The target is large ribosomal subunit protein bL27.

Target sequence: MAHKKGQGASRNGRDSESKRLGLKVGAGQRVSTGSILVRQRGTKWHPAVNVGRGKDDTLFALVDGIVVMKKTDRTYVSVIPQA

Starting binder: SREIRDRVIVEMAPLVIELVLRYGLPARFAERALEADTIEESIEVAADLVGEMEPEQGVRAARRFVRIARMSGDEEDIRMAEEMLRRAEEEAAQ

Co-folded model of the target and the binder:
Amino acid sequence: MAHKKGQGASRNGRDSESKRLGLKVGAGQRVSTGSILVRQRGTKWHPAVNVGRGKDDTLFALVDGIVVMKKTDRTYVSVIPQA
Amino acid sequence: SREIRDRVIVEMAPLVIELVLRYGLPARFAERALEADTIEESIEVAADLVGEMEPEQGVRAARRFVRIARMSGDEEDIRMAEEMLRRAEEEAAQ
């Protein structure tokens, strides 16, 4: 069946999300609660201290603080409240 | 397969950095914590950091590090961390 009528007309959303994946903050950067730290599909970056993970594997800050990244076999993202 | 190791290391490094920032301790401790690849290396960094702290603060920090080290379930790692705490307590008592 011809696929043409729906394919070319519906490009909104998915291309933008794919092109905007990746790390959104740097180590040492100050962030606030709810800040997006990583947009990803799968877990290239893993949540650690004070970092939440959404259904789509987005990582976000659970507190205000400073971003810290620790690499082992994986890369872990944490947020440290600064006193 | 070594999820426990990662969990311990990933919890210890942020605590080291928290203490460096809170008490104005040498940045080299934060660098070492980020470079540590084993629980043993992480505990060594923690012990050196505790040794640089005021005695009472060092005891409180050591107790936090011991709690994290116990997550490993490894007797050698736990003993190493508990020795750090014992030494910190001895310093505070002097």
């Amino acid at each position: 069946m011809a696929h043409k009528k729906g394919q070319g007309a519906s490009r909104n959303g998915r291309d933008s999300e794919s092109k905007r994946l990746g790390l959104k903050v740097g180590a040492g950067q100050r962030v606030s609660t709810g800040s997006i730290l990583v947009r990803q599909r799968g877990t290239k970056w893993h949540p650690a201290v004070n970092v939440g993970r959404g259904k789509d594997d987005t990582l976000f800050a659970l507190v205000d603080g400073i971003v810290v990244m620790k690499k082992t076999d994986r890369t872990y993202v944490s947020v440290i409240p600064q006193a | 397969s070594r999820e426990i190791r990662d969990r311990v290391i990933v919890e210890m490094a942020p605590l080291v950095i928290e203490l460096v920032l809170r008490y104005g301790l040498p940045a080299r401790f934060a660098e070492r914590a980020l470079e540590a690849d084993t629980i043993e290396e992480s505990i060594e960094v923690a012990a050196d950091l505790v040794g640089e702290m005021e005695p009472e603060q060092g005891v409180r920090a050591a107790r936090r590090f011991v709690r994290i080290a116990r997550m490993s379930g490894d007797e050698e790692d736990i003993r190493m961390a508990e020795e750090m705490l014992r030494r910190a307590e001895e310093e505070a008592a002097q």

All structures here were predicted, and every outcome reflects a computed assessment of the interface rather than a measurement.

The first round changed the binder's glycine 51 to glutamate, in helix 3, where the glycine had no consistent contact with the target. Judged against the parent, the best design so far, the variant's predicted hold was neither firmer nor looser. Glu51 made no lasting contact either, which probably explains the indifference, and the edit was not kept.

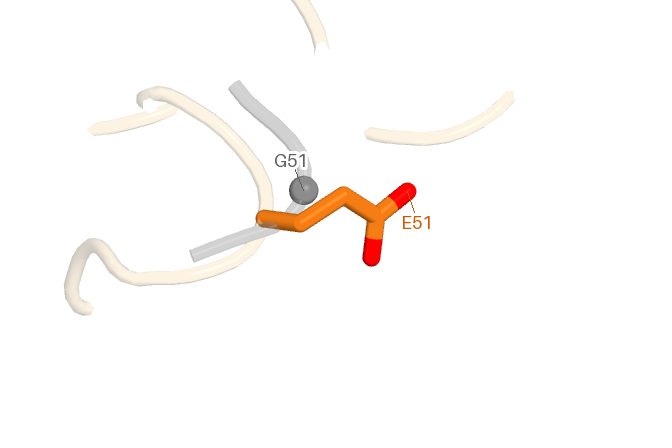
Glycine 51 to glutamate, with the old residue in gray and the new in orange; target residues, blue in the close-ups, are too distant to appear. In every panel, a dashed line is a polar contact in that particular model; some don't hold up in repeat predictions, and the text doesn't count them.

Round two changed aspartate 6 to glutamate and isoleucine 17 to glutamine, both in helix 1. Asp6 had hydrogen-bonded to the target's Thr72 and Tyr76, close to the like charge of its Asp73, while Ile17 lay against the target's Val68. Predicted binding deteriorated. The variant could not be placed reliably on the target. A polar amide may be a poor partner for valine, though the two edits were not separated.

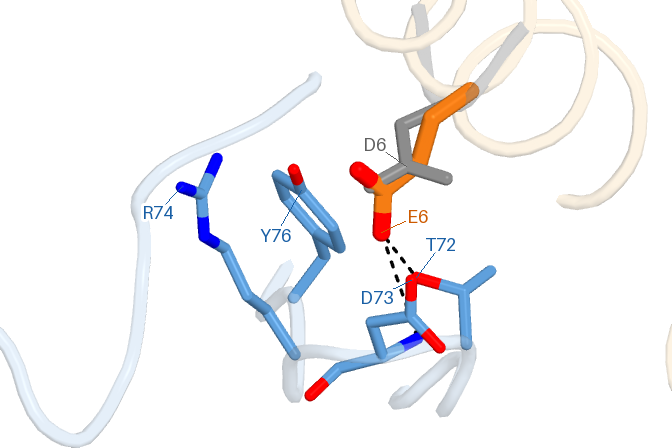
Aspartate 6 to glutamate, beside the target's Thr72, Asp73, Arg74 and Tyr76.

Round three changed leucine 34 to phenylalanine, in helix 2. The leucine had rested against the target's Lys70 and made a backbone hydrogen bond to it. Modelled binding was weaker. No trustworthy pose emerged, so I can only suggest that a rigid ring fitted badly where the backbone had to approach the target strand.

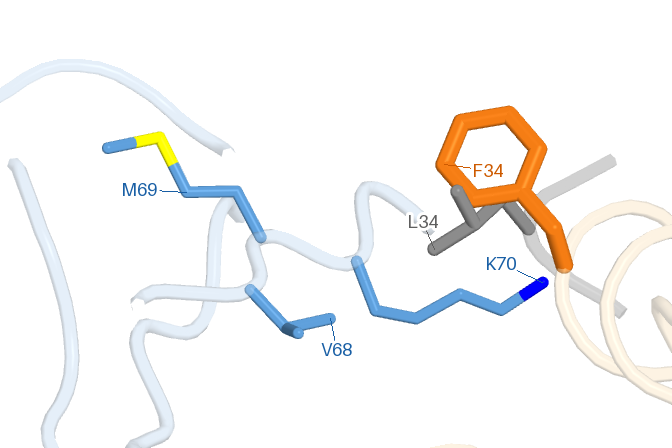
Leucine 34 to phenylalanine, near the target's Val68, Met69 and Lys70.

Round four changed leucine 34 to histidine, again replacing that partner of the target's Lys70. Relative to the parent, the predicted affinity was lowered, and once more the binding position was uncertain. With a smaller, more polar ring also faring poorly, ring shape seemed a likelier problem than hydrophobicity.

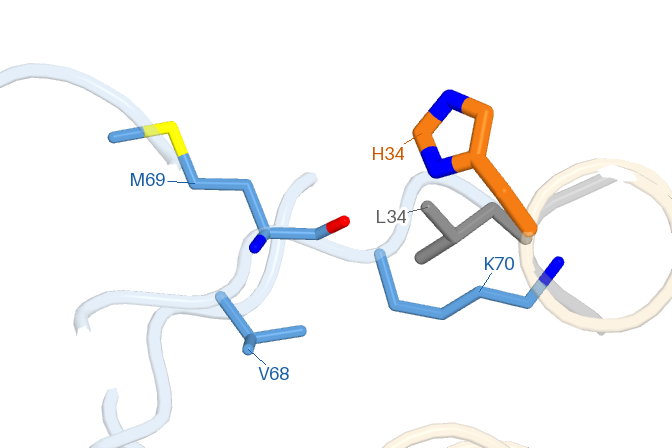
Leucine 34 to histidine, near the target's Val68, Met69 and Lys70.

Round five paired aspartate 6 to glutamate with arginine 28 to glutamate. Asp6 was bonded to the target's Thr72 and Tyr76, whereas Arg28, in helix 2, lay outside the interface. Predicted engagement intensified greatly, and this became the parent. Glu6 kept both hydrogen bonds and added a salt bridge to the target's Arg74, although the binder's Arg5 lost its bridge to the target's Asp73. Glu28 made no steady contact. The extra methylene at position 6 plausibly brought the carboxylate within reach of the arginine, but the charge reversal at 28 may have contributed. The result also pointed to Gln17 as the liability in round two.

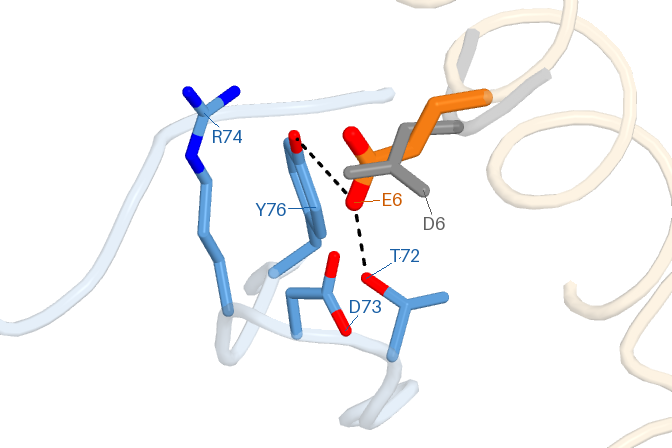
Aspartate 6 to glutamate, among the target's Thr72, Asp73, Arg74 and Tyr76.

Round six changed glutamate 6 to tryptophan and glutamate 11 to glycine. Glu6 had bonded to the target's Thr72, Arg74 and Tyr76, and Glu11 had leaned on its Val49. The computed hold was far looser, with no dependable pose. Tryptophan cannot form a salt bridge, and glycine both removes a side chain and tends to destabilize a helix, so either could have been responsible.

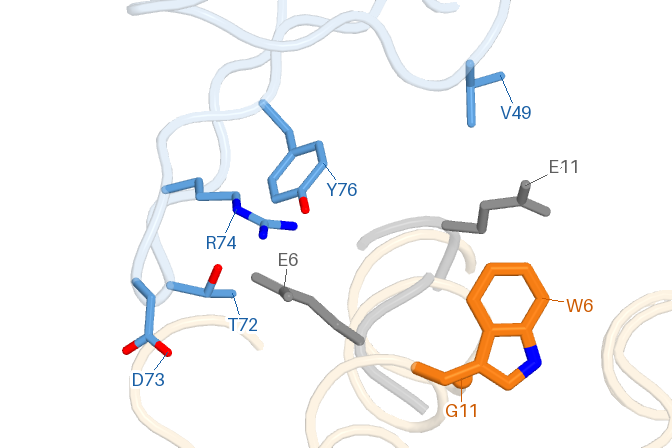
Glutamate 6 to tryptophan and glutamate 11 to glycine, overlaid on the parent's pose, with the target's Val49, Thr72, Arg74 and Tyr76.

Round seven changed arginine 2 to glutamine, glutamate 18 to aspartate and aspartate 37 to lysine. On the target, Arg2 had formed a salt bridge with Asp73, Glu18 had touched Ile80, and Asp37, in a loop, had grazed Lys70. Binding deteriorated in the prediction. Gln2 and Lys37 had no regular partners, while Asp18 stayed on the target's Ile80 and gained a hydrogen bond to its Gln82. Placing a positive charge near the target's lysine may have hurt, as may aspartate's poorer fit in a helix.

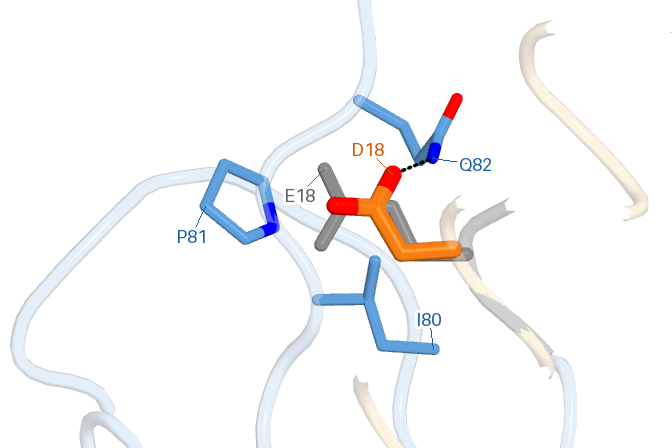
Glutamate 18 to aspartate, beside the target's Ile80, Pro81 and Gln82.

Round eight changed proline 14 to isoleucine, midway along helix 1, where the proline had touched the target's Val49 and Ser78. Predicted binding was much stronger, and the edit was carried forward. Ile14 kept those partners and reached the target's Val68 and Ile80 too. The binder's Arg7 settled against the target's Ala48, while its Ala33 lost a backbone hydrogen bond to the target's Lys70. The gain probably came from covering a hydrophobic patch, from relieving the helix of a proline, or from both.

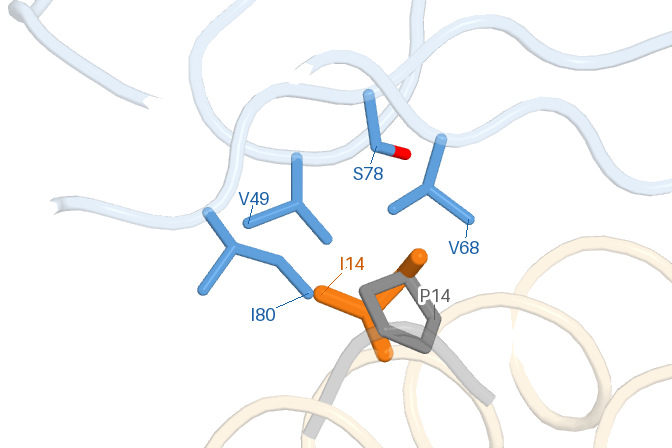
Proline 14 to isoleucine, facing the target's Val49, Val68, Ser78 and Ile80.

Round nine changed the neighboring alanine 13 to phenylalanine. The alanine had sat against the target's Lys70. The computed affinity was sharply lowered. Despite its size, Phe13 still touched only that lysine. The contacts did not explain so large a loss, though the ring may have lacked room in this parent.

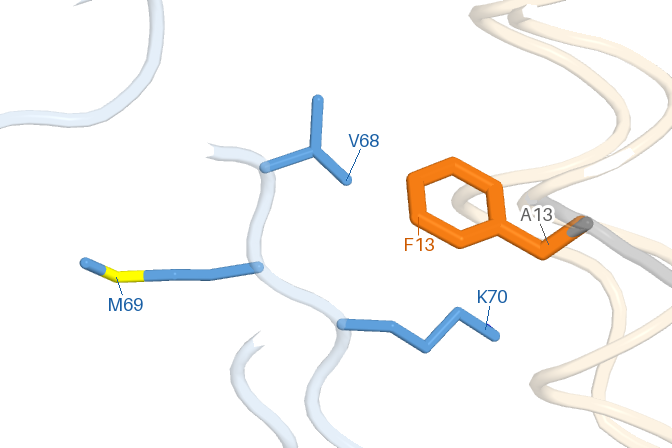
Alanine 13 to phenylalanine, near the target's Val68, Met69 and Lys70.

Round ten changed glutamate 6 to aspartate, isoleucine 14 to methionine and leucine 21 to phenylalanine. Glu6 had tied together the target's Thr72, Arg74 and Tyr76, Ile14 had covered the patch around its Val49 and Val68, and Leu21 had touched its Ile80. Modelled engagement waned. Met14 kept the same partners and Phe21 spread to the target's Ile66 and Gln82, but Asp6 lost the Arg74 salt bridge and the Tyr76 hydrogen bond. The binder's Arg7 also left the target's Ala48. I suspect the shorter acid cost more than the added packing returned.

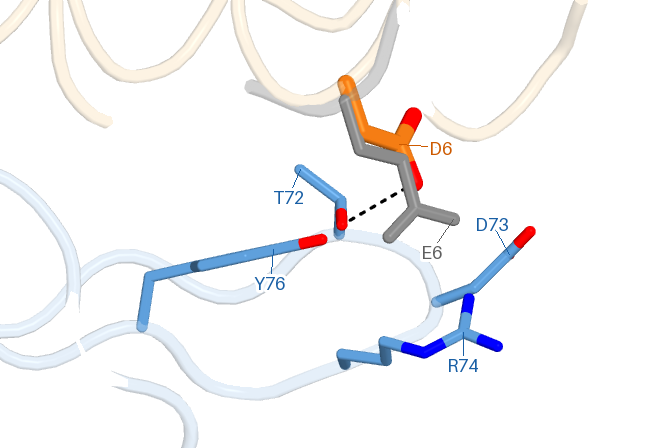
Glutamate 6 to aspartate, beside the target's Thr72, Asp73, Arg74 and Tyr76.

Round eleven changed arginine 7 to alanine, isoleucine 17 to valine and leucine 21 to isoleucine. Arg7 had lain on the target's Ala48, and the other two on its Ile80. The variant's predicted hold was much looser than the parent's. Val17 still reached Ile80, but Ala7 and Ile21 fell out of contact. Losing anchors toward both ends of helix 1 was a plausible cause.

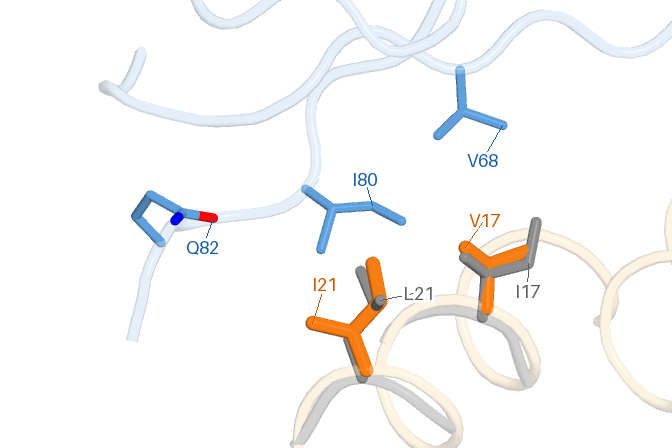
Isoleucine 17 to valine and leucine 21 to isoleucine, near the target's Val68, Ile80 and Gln82.

Round twelve changed glutamate 6 to aspartate and isoleucine 14 to proline, the starting residues at both sites. Glu6 had bridged to the target's Arg74, and Ile14 had spanned its Val49, Val68, Ser78 and Ile80. Computed binding deteriorated severely. Asp6 kept the hydrogen bonds but not the salt bridge, Pro14 touched only Val49, and the binder's Arg7 came away from the target's Ala48. Glu28, the only remaining edit, evidently could not sustain the gains alone.

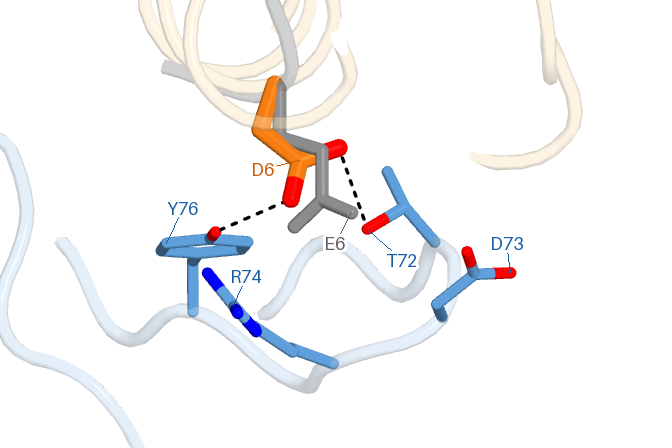
Glutamate 6 to aspartate, with the target's Thr72, Asp73, Arg74 and Tyr76.

Round thirteen changed alanine 13 to phenylalanine, isoleucine 14 to alanine and leucine 34 to glutamine. Ala13 and Leu34 had both touched the target's Lys70, and Ile14 had filled the hydrophobic patch. Binding was predicted to be stronger, and all three edits passed into the new parent. Phe13 now lay across the target's Val68, Met69 and Lys70, while Ala14 touched only its Val49. Gln34 kept the backbone bond to Lys70 and added a hydrogen bond to the backbone of Met69. Given round nine, the ring apparently depended on its companions. Shrinking residue 14 may have let it settle, and the flexible amide could pair with the target strand, but neither edit was tested alone.

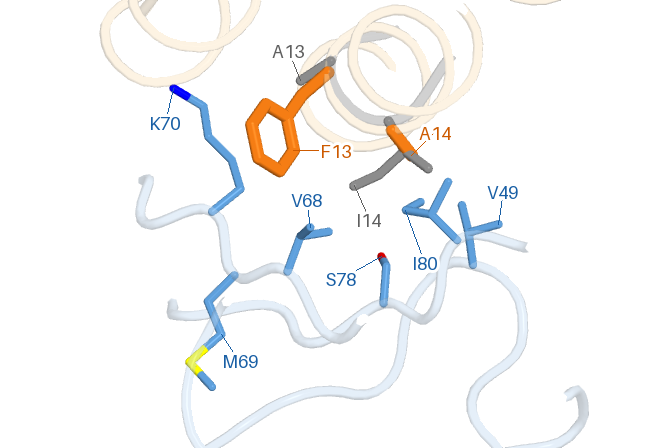
Isoleucine 14 to alanine and alanine 13 to phenylalanine, against the target's Val49, Val68, Met69, Lys70 and Ile80.

Round fourteen changed valine 10 to leucine and glutamate 18 to isoleucine. Val10 had nestled against the target's Lys70 and Tyr76, and Glu18 against its Ile80. The expected affinity was greatly lowered. Leu10 additionally reached the target's Ala48, but Ile18 only brushed Ile80, and the binder's Glu6 lost its packing against the target's Thr72 and its bridge to Arg74. The larger leucine may have nudged the helix away from that loop.

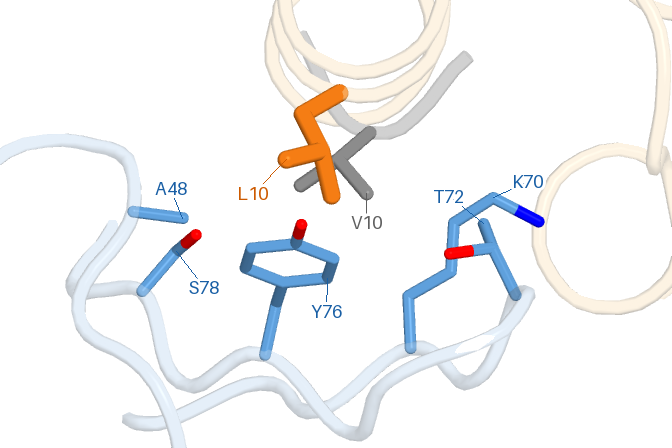
Valine 10 to leucine, among the target's Ala48, Lys70, Thr72, Tyr76 and Ser78.

Round fifteen changed arginine 2 to threonine and isoleucine 17 to valine. Arg2 had paired with the target's Asp73, and Ile17 had touched its Ile80. Predicted engagement persisted essentially unchanged, and the parent stayed. Thr2 only skimmed the target's Asp73 and Arg74, Val17 kept its contact, and the binder's Phe13 slipped off the target's Met69. The salt bridge at the helix tip thus seemed dispensable, and valine adequate at 17.

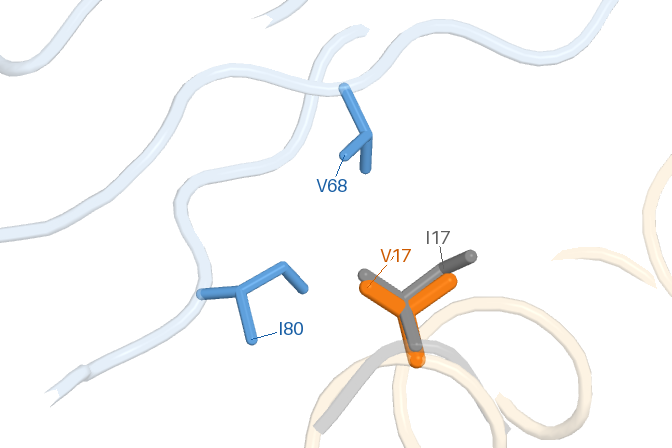
Isoleucine 17 to valine, near the target's Val68 and Ile80.

Round sixteen changed isoleucine 9 to alanine, glutamate 18 to leucine and leucine 21 to histidine. On the target, Ile9 had grazed Lys70 and Thr72, Glu18 had rested on Ile80, and Leu21 had lightly touched Ile80 and Gln82. The modelled hold was far looser. Leu18 stayed on Ile80, Ala9 and His21 lost contact, and the binder's Glu6 lost its hydrogen bond to the target's Thr72. These modest changes hardly explained the drop, although Ile9 and Leu21 may also have supported the binder's fold.

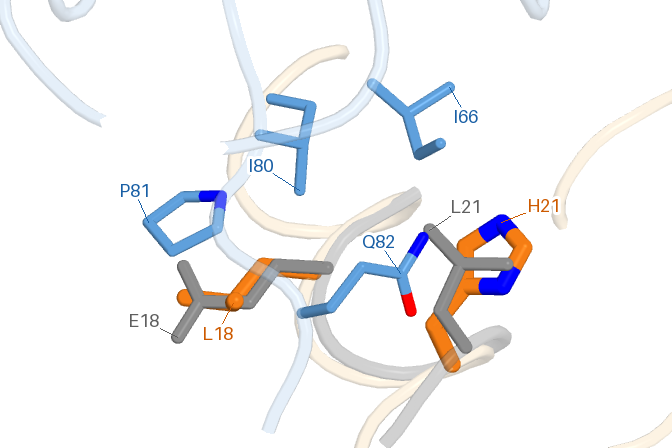
Glutamate 18 to leucine and leucine 21 to histidine, near the target's Ile66, Ile80, Pro81 and Gln82.

Round seventeen changed arginine 2 to isoleucine, glutamate 6 to arginine and arginine 7 to lysine. On the target, Arg2 had bridged to Asp73, Glu6 had bonded to Thr72, Arg74 and Tyr76, and Arg7 had touched Ala48 and hydrogen-bonded to the backbone of Pro47. Predicted binding deteriorated. Ile2 and Lys7 made no stable contacts. Arg6 formed a salt bridge with Asp73, but gave up both hydrogen bonds and faced the like charge of Arg74, probably a poor exchange.

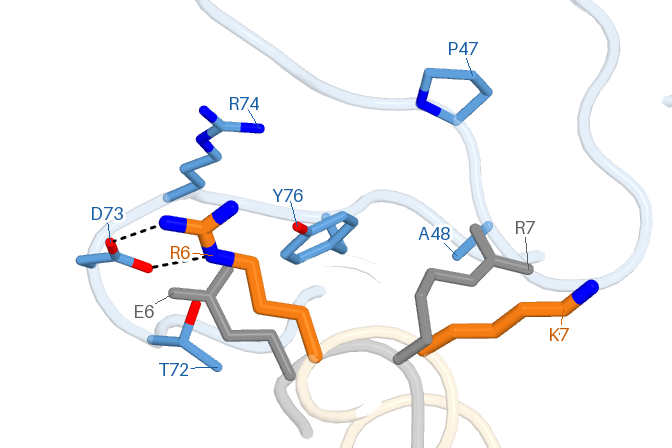
Glutamate 6 to arginine and arginine 7 to lysine, with the target's Pro47, Ala48, Thr72, Asp73, Arg74 and Tyr76.

The best design overall came from round thirteen, with a confidently modelled interface and predicted binding far stronger than at the start. It carried Glu6, Phe13, Ala14, Glu28 and Gln34.

Final binder: SREIRERVIVEMFALVIELVLRYGLPAEFAERAQEADTIEESIEVAADLVGEMEPEQGVRAARRFVRIARMSGDEEDIRMAEEMLRRAEEEAAQ

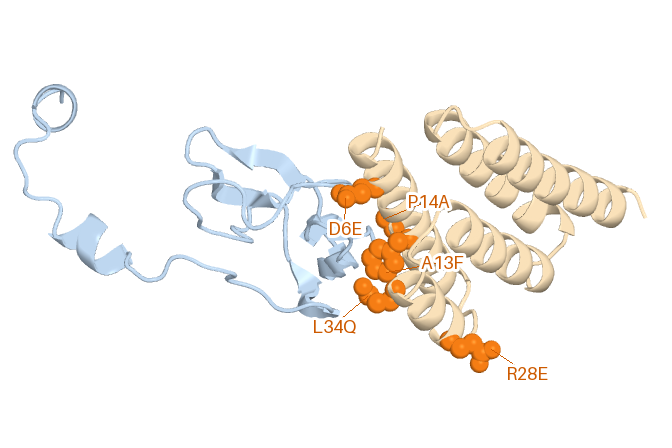
The final complex, with the target pale blue, the binder pale orange and the side chains that differ from the start as orange spheres.

For this target, the predictions favored a binder that lays helix 1 across the strands and anchors it at the loop containing Thr72 and Arg74. Binder position 6 was best served by glutamate, long enough to reach the target's Arg74 while bonding to Thr72 and Tyr76. The best design also kept arginine at 7 against the target's Pro47 and Ala48, a compact valine at 10 against its Tyr76, and a branched hydrophobic residue at 17, with Glu18, against its Ile80. The patch around the target's Val68 was covered either by isoleucine at 14 or by phenylalanine at 13, the latter favored only alongside Ala14 and Gln34. Binder residues 33, 34 and 36 made backbone hydrogen bonds to the target's Lys70, and glutamine at 34 added one to Met69.

The predictions disfavored proline at 14, Phe13 beside Ile14, and rings at 34. With less certainty, since these edits came in groups, they also argued against a shorter acid, an aromatic or a positive charge at 6, a larger residue at 10, a polar one at 17, and replacing Arg7, Glu18 or Leu21.